The target is a DUF6093 family protein from Propionibacterium freudenreichii, and the sequence used may be just one domain of it. The site spans a helix near the N-terminus, the loop and strand that follow, and neighbouring segments from further along the chain.

Target sequence: MAAMTPEMLHKARAAFESTLTDTVTITRPTGTHLDANKTRVTDWTPVWTGAGLVQQSSWQTAVIDKAGLAKIVTTHIAKLPVSADVKPGDRITVTDSLDPANQHTWQVGADHSQGWAVLRRMQVDPV

Starting nanobody sequence: QVQLAESGGGLVQAGGSLRLSCAASGRGYIIVNMGWFRQAPGKERDFVAGIVVSNGKTYYADSVKGRFTITRDNYKNTLYLQMDSLKPEDTAVYYCKGRVISLDTLQRQSVWGQGTLVTVSS

Here is the predicted structure of the unmutated complex.
Amino acid sequence: MAAMTPEMLHKARAAFESTLTDTVTITRPTGTHLDANKTRVTDWTPVWTGAGLVQQSSWQTAVIDKAGLAKIVTTHIAKLPVSADVKPGDRITVTDSLDPANQHTWQVGADHSQGWAVLRRMQVDPV
Amino acid sequence: QVQLAESGGGLVQAGGSLRLSCAASGRGYIIVNMGWFRQAPGKERDFVAGIVVSNGKTYYADSVKGRFTITRDNYKNTLYLQMDSLKPEDTAVYYCKGRVISLDTLQRQSVWGQGTLVTVSS
């Protein structure tokens, strides 16, 4: 496949970003403090707000719980514009969505964006 | 630039039906999602129904589930709201909303129509 021209890349970004239906806020751990119970808690600082979408991955993983029972768990991916200020360790909160089931906070894990020119893809887990 | 125009509002008796339309016009944008909101006198503007353009998924407020149906005609670029089994509490100005992305800048914006009045009499 031929390399993408700047115009082709711009159009691809527009098309991809048109599928990001939600608004998200990204918060970053920037320190800790003690709460009233003298428990150390993380300071979460907002670093970015913009378009996003958290989706269930197309594949499922089985895990064994503490009781030895197998259960199916799903992997989630946060999709974001290339301009998003996100890295592993951050949290993503869906602050506006047409789907109320999406309004959760997610813990950001691995970055799966390698080689992608039009999106950020971050593995996330429910908080 | 994108513009939204609602039509189809009016006076109807409880139990009746209305069909609202929202025509989208303009160039240089992609519509991300569209939806209907309503505002009764003295109340905040509330979500009614929405549709994601890329995959066609629809979402409804609990108060209208089973009575209202949102659809979109891709060829006419027109959003519809079929409202059945209308109740007096459905009386409101109904607004069409679009969330769009500029093809040139990739910036997003929300665009609102001017509203259409629906009055449901008992």

Residues are numbered sequentially along each chain, without an antibody numbering scheme. All structures and outcomes here are computed predictions, and none has been measured.

At the start, the nanobody's CDR3 lies along the target helix from His10 to Ser18. CDR1 and CDR2 meet the end of that helix and the loop at Thr21, while the binder's Asn33, Phe47 and Tyr59 gather around target Leu98. Each mutant is made from the best design so far and compared with it.

K57N changes a CDR2 lysine that has no steady contact with the target. The mutant ranks higher, and the substitution is kept. Asn57 makes no lasting contact either, so the contacts do not explain the gain, although removing a positive charge could act indirectly.

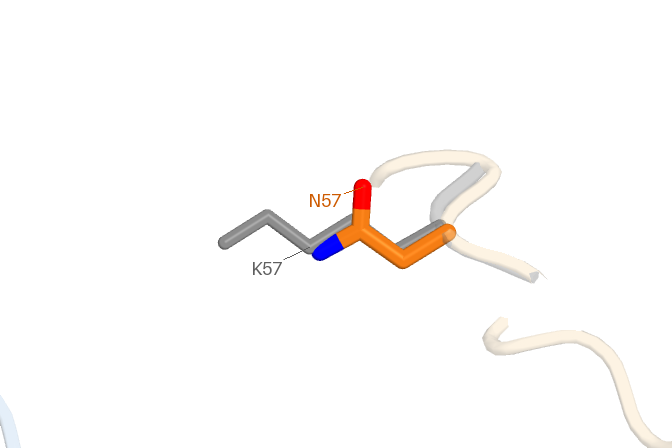
K57N, with no target residue near enough to draw; in all close-ups the old side chain is gray, the new one orange and target residues blue. Here and below, any dashes link polar atoms that lie close in one sampled model; the text goes by what most predictions agree on, which may be fewer bonds.

V32P replaces a CDR1 valine that rests against target Ser18 and Thr21. The modelled interaction gets much weaker, and valine stays. The mutant has no reliable docked position to inspect. Proline restricts the backbone and removes its amide hydrogen, so it may distort a stretch that needs to fit closely where the target helix ends.

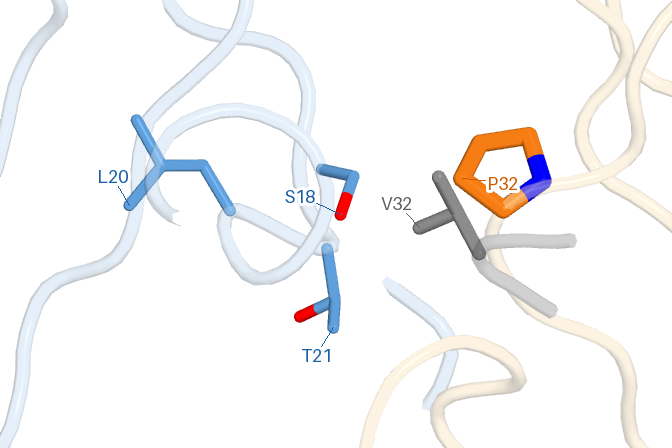
V32P beside target Ser18, Leu20 and Thr21.

S54A removes the hydroxyl from a CDR2 serine that touches target Thr19. This is predicted to impair binding severely and is dropped. The nanobody can no longer be placed with confidence. One light packing contact hardly accounts for so large an effect; the hydroxyl may help shape the CDR2 turn.

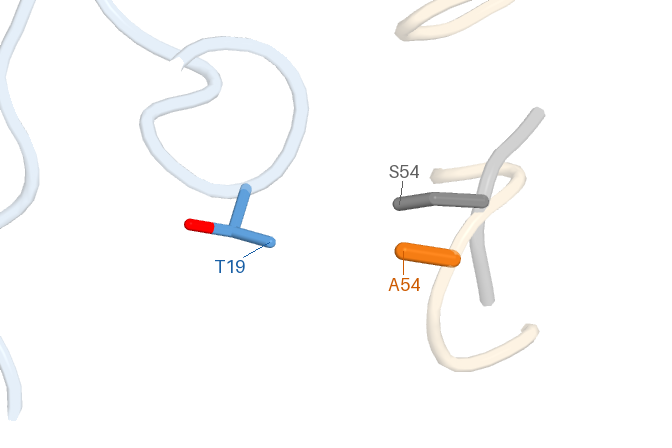
S54A next to target Thr19.

In CDR3, I101L alters a side chain lying against Glu17 and Ser18 of the target helix. The mutant is expected to be a stronger binder and becomes the best design so far. Leu101 retains those contacts and also reaches Ala14. The two side chains are the same size, but leucine branches one carbon further out, which probably lets it settle better against the helix.

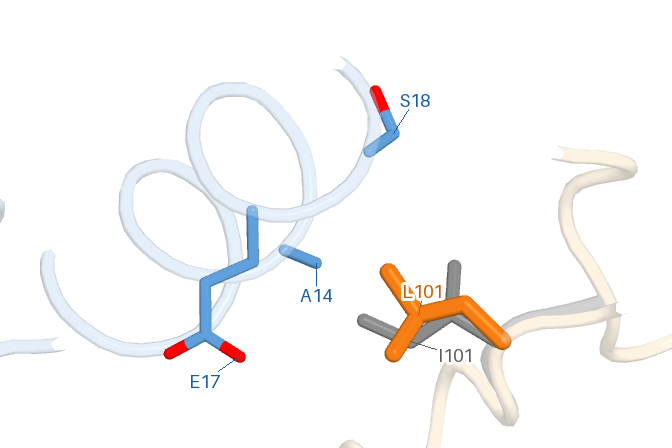
I101L with target Ala14, Glu17 and Ser18.

I30R+Q107E+R108H changes CDR1 and CDR3 together. The binder's Ile30 packs against target Ala14 and Ser18, and Gln107 has no steady partner. Arg108 hydrogen-bonds to the backbone of target Glu17 and Leu20 and leans on Ala51. The combination is predicted to improve binding, and all three substitutions are carried forward.

Arg30 touches only Ser18, and Glu107 stays free of the target. His108 hydrogen-bonds to Glu17 and packs against both it and Ala51. Elsewhere in CDR3, Lys97 and Arg99 gain salt bridges to target Asp96, and Arg99 also hydrogen-bonds to Thr23. This polar network may underlie the gain, but no single substitution can be credited.

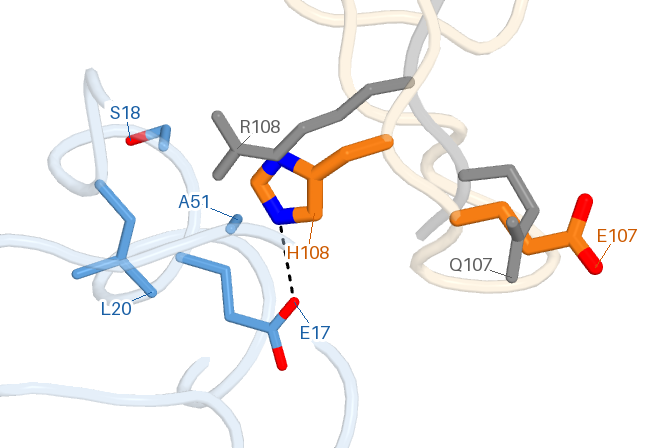
Q107E+R108H with target Glu17, Ser18, Leu20 and Ala51.

N33S shortens a CDR1 asparagine that hydrogen-bonds to the backbone of target Thr21 and contacts Leu98. The modelled interaction gets stronger, so serine is adopted. Ser33 loses the hydrogen bond and only grazes Leu98, which leaves the gain unexplained by its own contacts. Perhaps the smaller residue eases crowding near Thr21, whose backbone also engages the binder's Arg99.

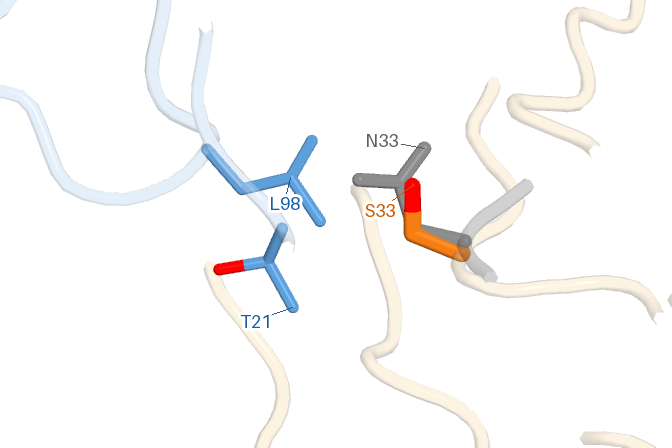
N33S with target Thr21 and Leu98.

R99D reverses the charge of that CDR3 arginine. Arg99 packs against target Thr21 and Asp22, hydrogen-bonds to the Thr21 backbone and to Thr23, and forms a salt bridge with Asp96. The mutant is predicted to bind far worse and is discarded. No dependable binding mode emerges. Aspartate is probably too short to span these partners, and it would bring negative charge toward the target's Asp22 and Asp96.

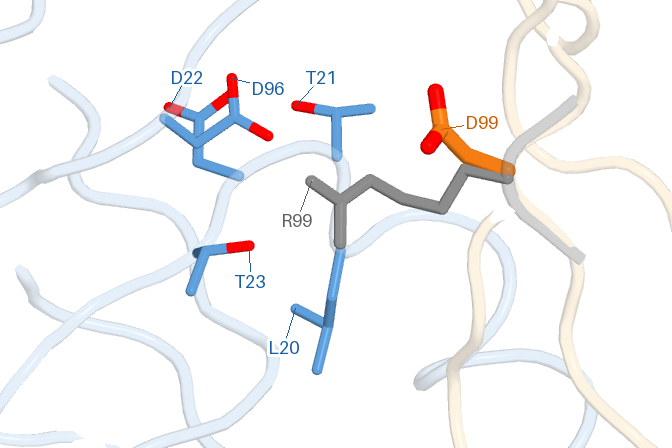
R99D, laid onto the earlier design's pose, with target Leu20, Thr21, Asp22, Thr23 and Asp96.

L101Y puts an aromatic ring where the binder's leucine meets target Ala14, Glu17 and Ser18. It ranks lower, and leucine is retained. Tyr101 touches the same residues and even adds a hydrogen bond to Glu17, but its surroundings shift. The binder's Arg99 loses its salt bridge to Asp96 and gains a bond to the Asp22 backbone, while Asp104 loses its backbone bond to target His10. His108 trades its Glu17 hydrogen bond for bonds to the backbone of Glu17 and Leu20. The ring appears to displace CDR3.

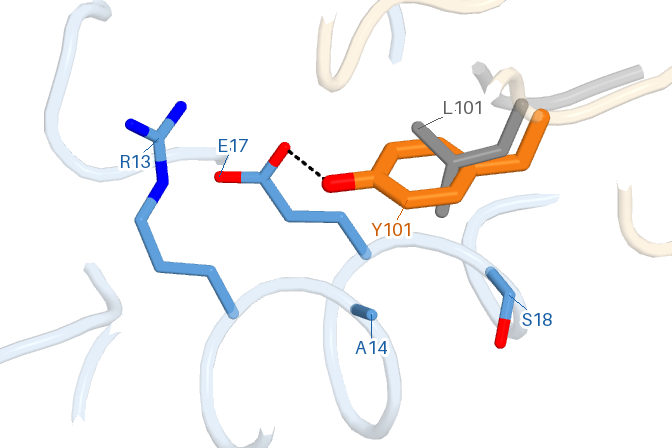
L101Y against target Arg13, Ala14, Glu17 and Ser18.

L101F swaps the same leucine, on the same patch of helix, for a ring without the hydroxyl. The mutant is expected to be a weaker binder and is set aside. Phe101 keeps leucine's partners, but the binder's His108 shifts as before and Asp104 again loses its bond to His10. Val32 also comes off target Ser18, although Arg30 gains a hydrogen bond there. Since both rings do worse, their bulk and rigidity are likelier causes than the tyrosine hydroxyl.

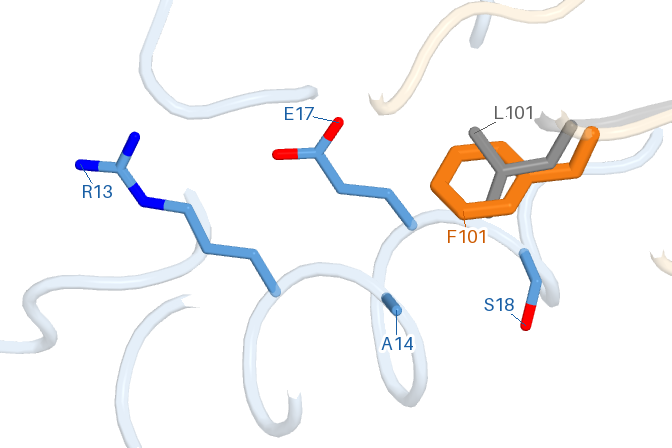
L101F against target Arg13, Ala14, Glu17 and Ser18.

M34E introduces a charge at a CDR1 methionine that scarcely reaches target Leu98. Predicted binding is essentially unchanged, and methionine remains. Glu34 is just as marginal to the interface. This position usually points into the nanobody core, so a neutral result at the interface does not show that the fold would tolerate the charge.

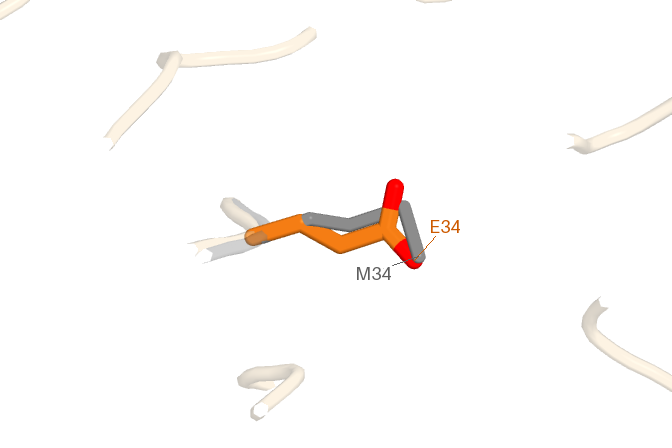
M34E, with no target residue close enough to be shown.

V52I adds a carbon to the CDR2 valine that sits against target Thr21. The mutant ranks about the same and is not taken forward. Ile52 packs on the same threonine and finds no new partner, suggesting that either branched side chain covers the available surface.

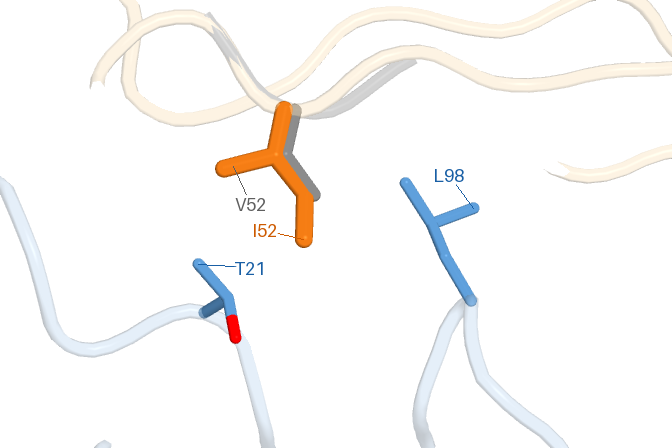
V52I with target Thr21 and Leu98.

R30I+H108Q+Q109Y restores the original CDR1 isoleucine and alters two CDR3 positions. The binder's Arg30 touches target Ser18, His108 engages Glu17 and Ala51, and Gln109 has no steady contact. The modelled interaction holds about level, so the best design so far stands.

Ile30 regains Ala14, Gln108 bonds to the backbone of Glu17 and Leu20 while still touching Ala51, and Tyr109 finds no partner. The binder's Leu101 loses Ser18, and Arg99 gives up its Asp96 salt bridge and moves its backbone hydrogen bond from Thr21 to Asp22. Gains and losses may cancel, and that salt bridge seems dispensable in this setting.

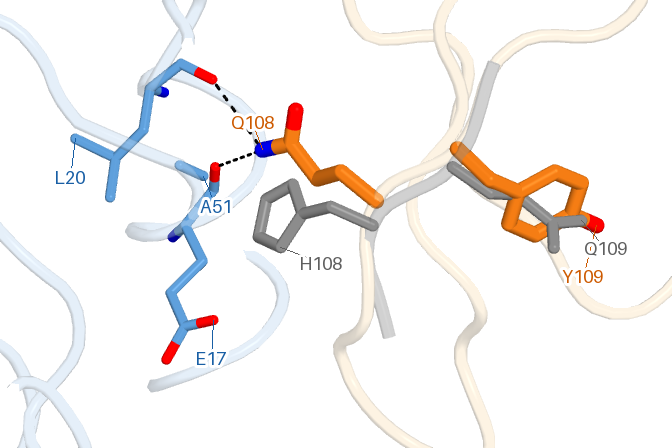
H108Q+Q109Y with target Glu17, Leu20 and Ala51.

Y59H+R99S+L106R acts across the interface. In CDR2, Tyr59 packs against target Leu98 and Asp99. In CDR3, Arg99 engages Thr21 through Thr23 as well as Asp96, and Leu106 lies on His10, Arg13 and Ala14. The mutant ranks far lower and is rejected. Its position on the target is too uncertain to read contacts from. Serine lacks arginine's reach and charge, histidine offers less packing surface than tyrosine, and Arg106 would sit near target Arg13. Any of these could contribute.

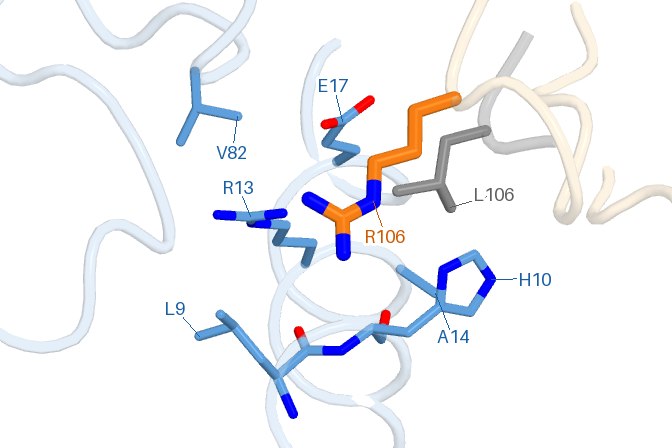
L106R, laid onto the earlier design's pose, with target Leu9, His10, Arg13, Ala14, Glu17 and Val82.

S102D adds a negative charge at a CDR3 serine with no steady target contact. It is predicted to bind about as well, and serine is left in place. Asp102 also stays clear of the target, presumably facing solvent.

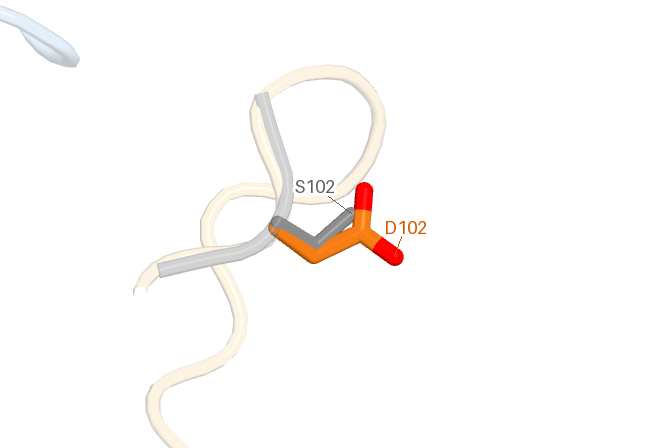
S102D, with no target residue within drawing range.

D104S changes the CDR3 aspartate that makes a backbone hydrogen bond with target His10. The ranking hardly moves, and aspartate stays. Ser104 only brushes His10, so neither the charge nor that bond appears essential. Losing the bond is therefore unlikely, by itself, to explain the aromatic results at binder position 101.

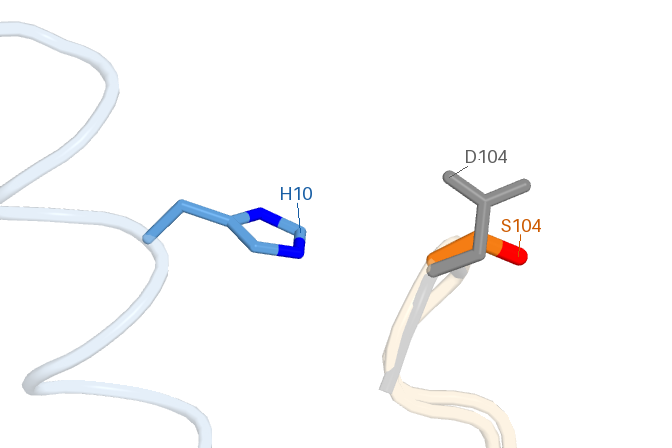
D104S next to target His10.

R99K exchanges one basic residue for another at the CDR3 position that contacts target Thr21, Asp22, Thr23 and Asp96. The mutant is expected to be a comparable binder, and arginine is kept. Lys99 preserves the hydrogen bonds to the Thr21 backbone and Thr23, keeps the Asp96 salt bridge, and adds a bond to the Asp96 backbone. Set beside the aspartate result, this suggests that length and positive charge matter more than arginine's particular head group.

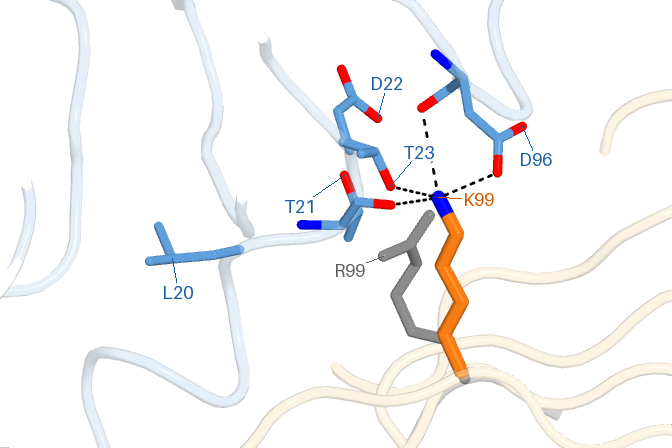
R99K with target Leu20, Thr21, Asp22, Thr23 and Asp96.

Y59N+L106N+H108T installs smaller polar residues at three binder positions. Tyr59 covers target Leu98 and Asp99, Leu106 rests on His10, Arg13 and Ala14, and His108 meets Glu17 and Ala51. The combination is predicted to impair binding greatly and is not kept. It yields no trustworthy arrangement of the complex. Lost packing is a plausible cause, especially as both mutants that replace Tyr59 and Leu106 fare badly, but neither position is tested alone.

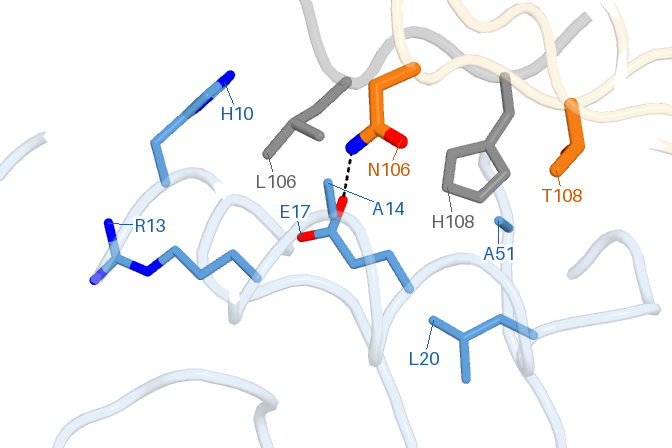
L106N+H108T with target His10, Arg13, Ala14, Glu17, Leu20 and Ala51.

V32Y enlarges the CDR1 valine lying against target Ser18 and Thr21. The mutant is expected to be a much weaker binder, so valine is retained. Tyr32 still touches both residues, but the binder's Arg99 loses its packing on Thr21 and Asp22 and its hydrogen bond to the Thr21 backbone. The ring probably crowds the arginine away. Together with the proline result, this points to a position that needs a compact side chain on an undistorted backbone.

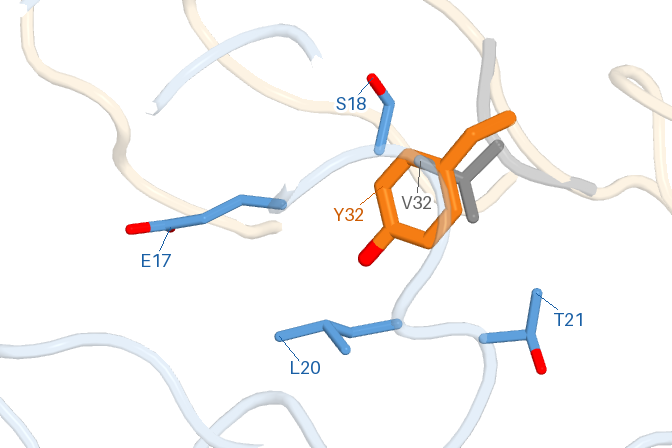
V32Y with target Glu17, Ser18, Leu20 and Thr21.

The best design overall carries I30R+N33S+K57N+I101L+Q107E+R108H. It ranks far higher than the starting nanobody, and its interface is predicted with confidence.

Final nanobody sequence: QVQLAESGGGLVQAGGSLRLSCAASGRGYRIVSMGWFRQAPGKERDFVAGIVVSNGNTYYADSVKGRFTITRDNYKNTLYLQMDSLKPEDTAVYYCKGRVLSLDTLEHQSVWGQGTLVTVSS

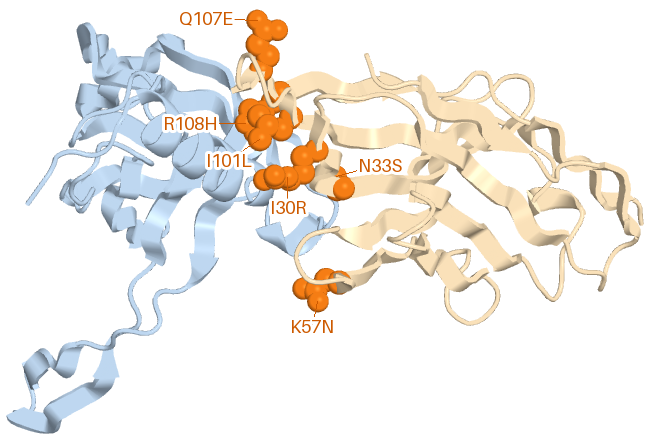
The final complex, with the target pale blue, the binder pale orange and side chains that differ from the start as orange spheres.

Against this target, the predictions favor compact aliphatic side chains along the helix and the loop after it. Binder position 101 does best with leucine over target Ala14, Glu17 and Ser18, and position 32 with valine against Ser18 and Thr21. Valine or isoleucine serves at 52, also on Thr21. The binder's Leu106 covers target His10, Arg13 and Ala14, while Phe47 and Tyr59 cover Leu98. These look worth preserving, though their individual contributions are not isolated.

The predictions also favor a long basic residue, arginine or lysine, at binder position 99, reaching target Thr21, Thr23 and Asp96, with the binder's Lys97 alongside. Position 108 appears to suit a hydrogen-bonding side chain that reaches target Glu17 and Ala51, such as histidine or, in the combination tried, glutamine. Serine at binder positions 33 and 54 and asparagine at 57 are preferred for reasons the contacts leave open, while 102 and 104 tolerate the changes tried.

In the binder, the predictions argue against aromatic rings at 32 or 101, proline at 32, alanine at 54, an acidic residue at 99, and replacing Tyr59 and Leu106 together with polar or charged residues.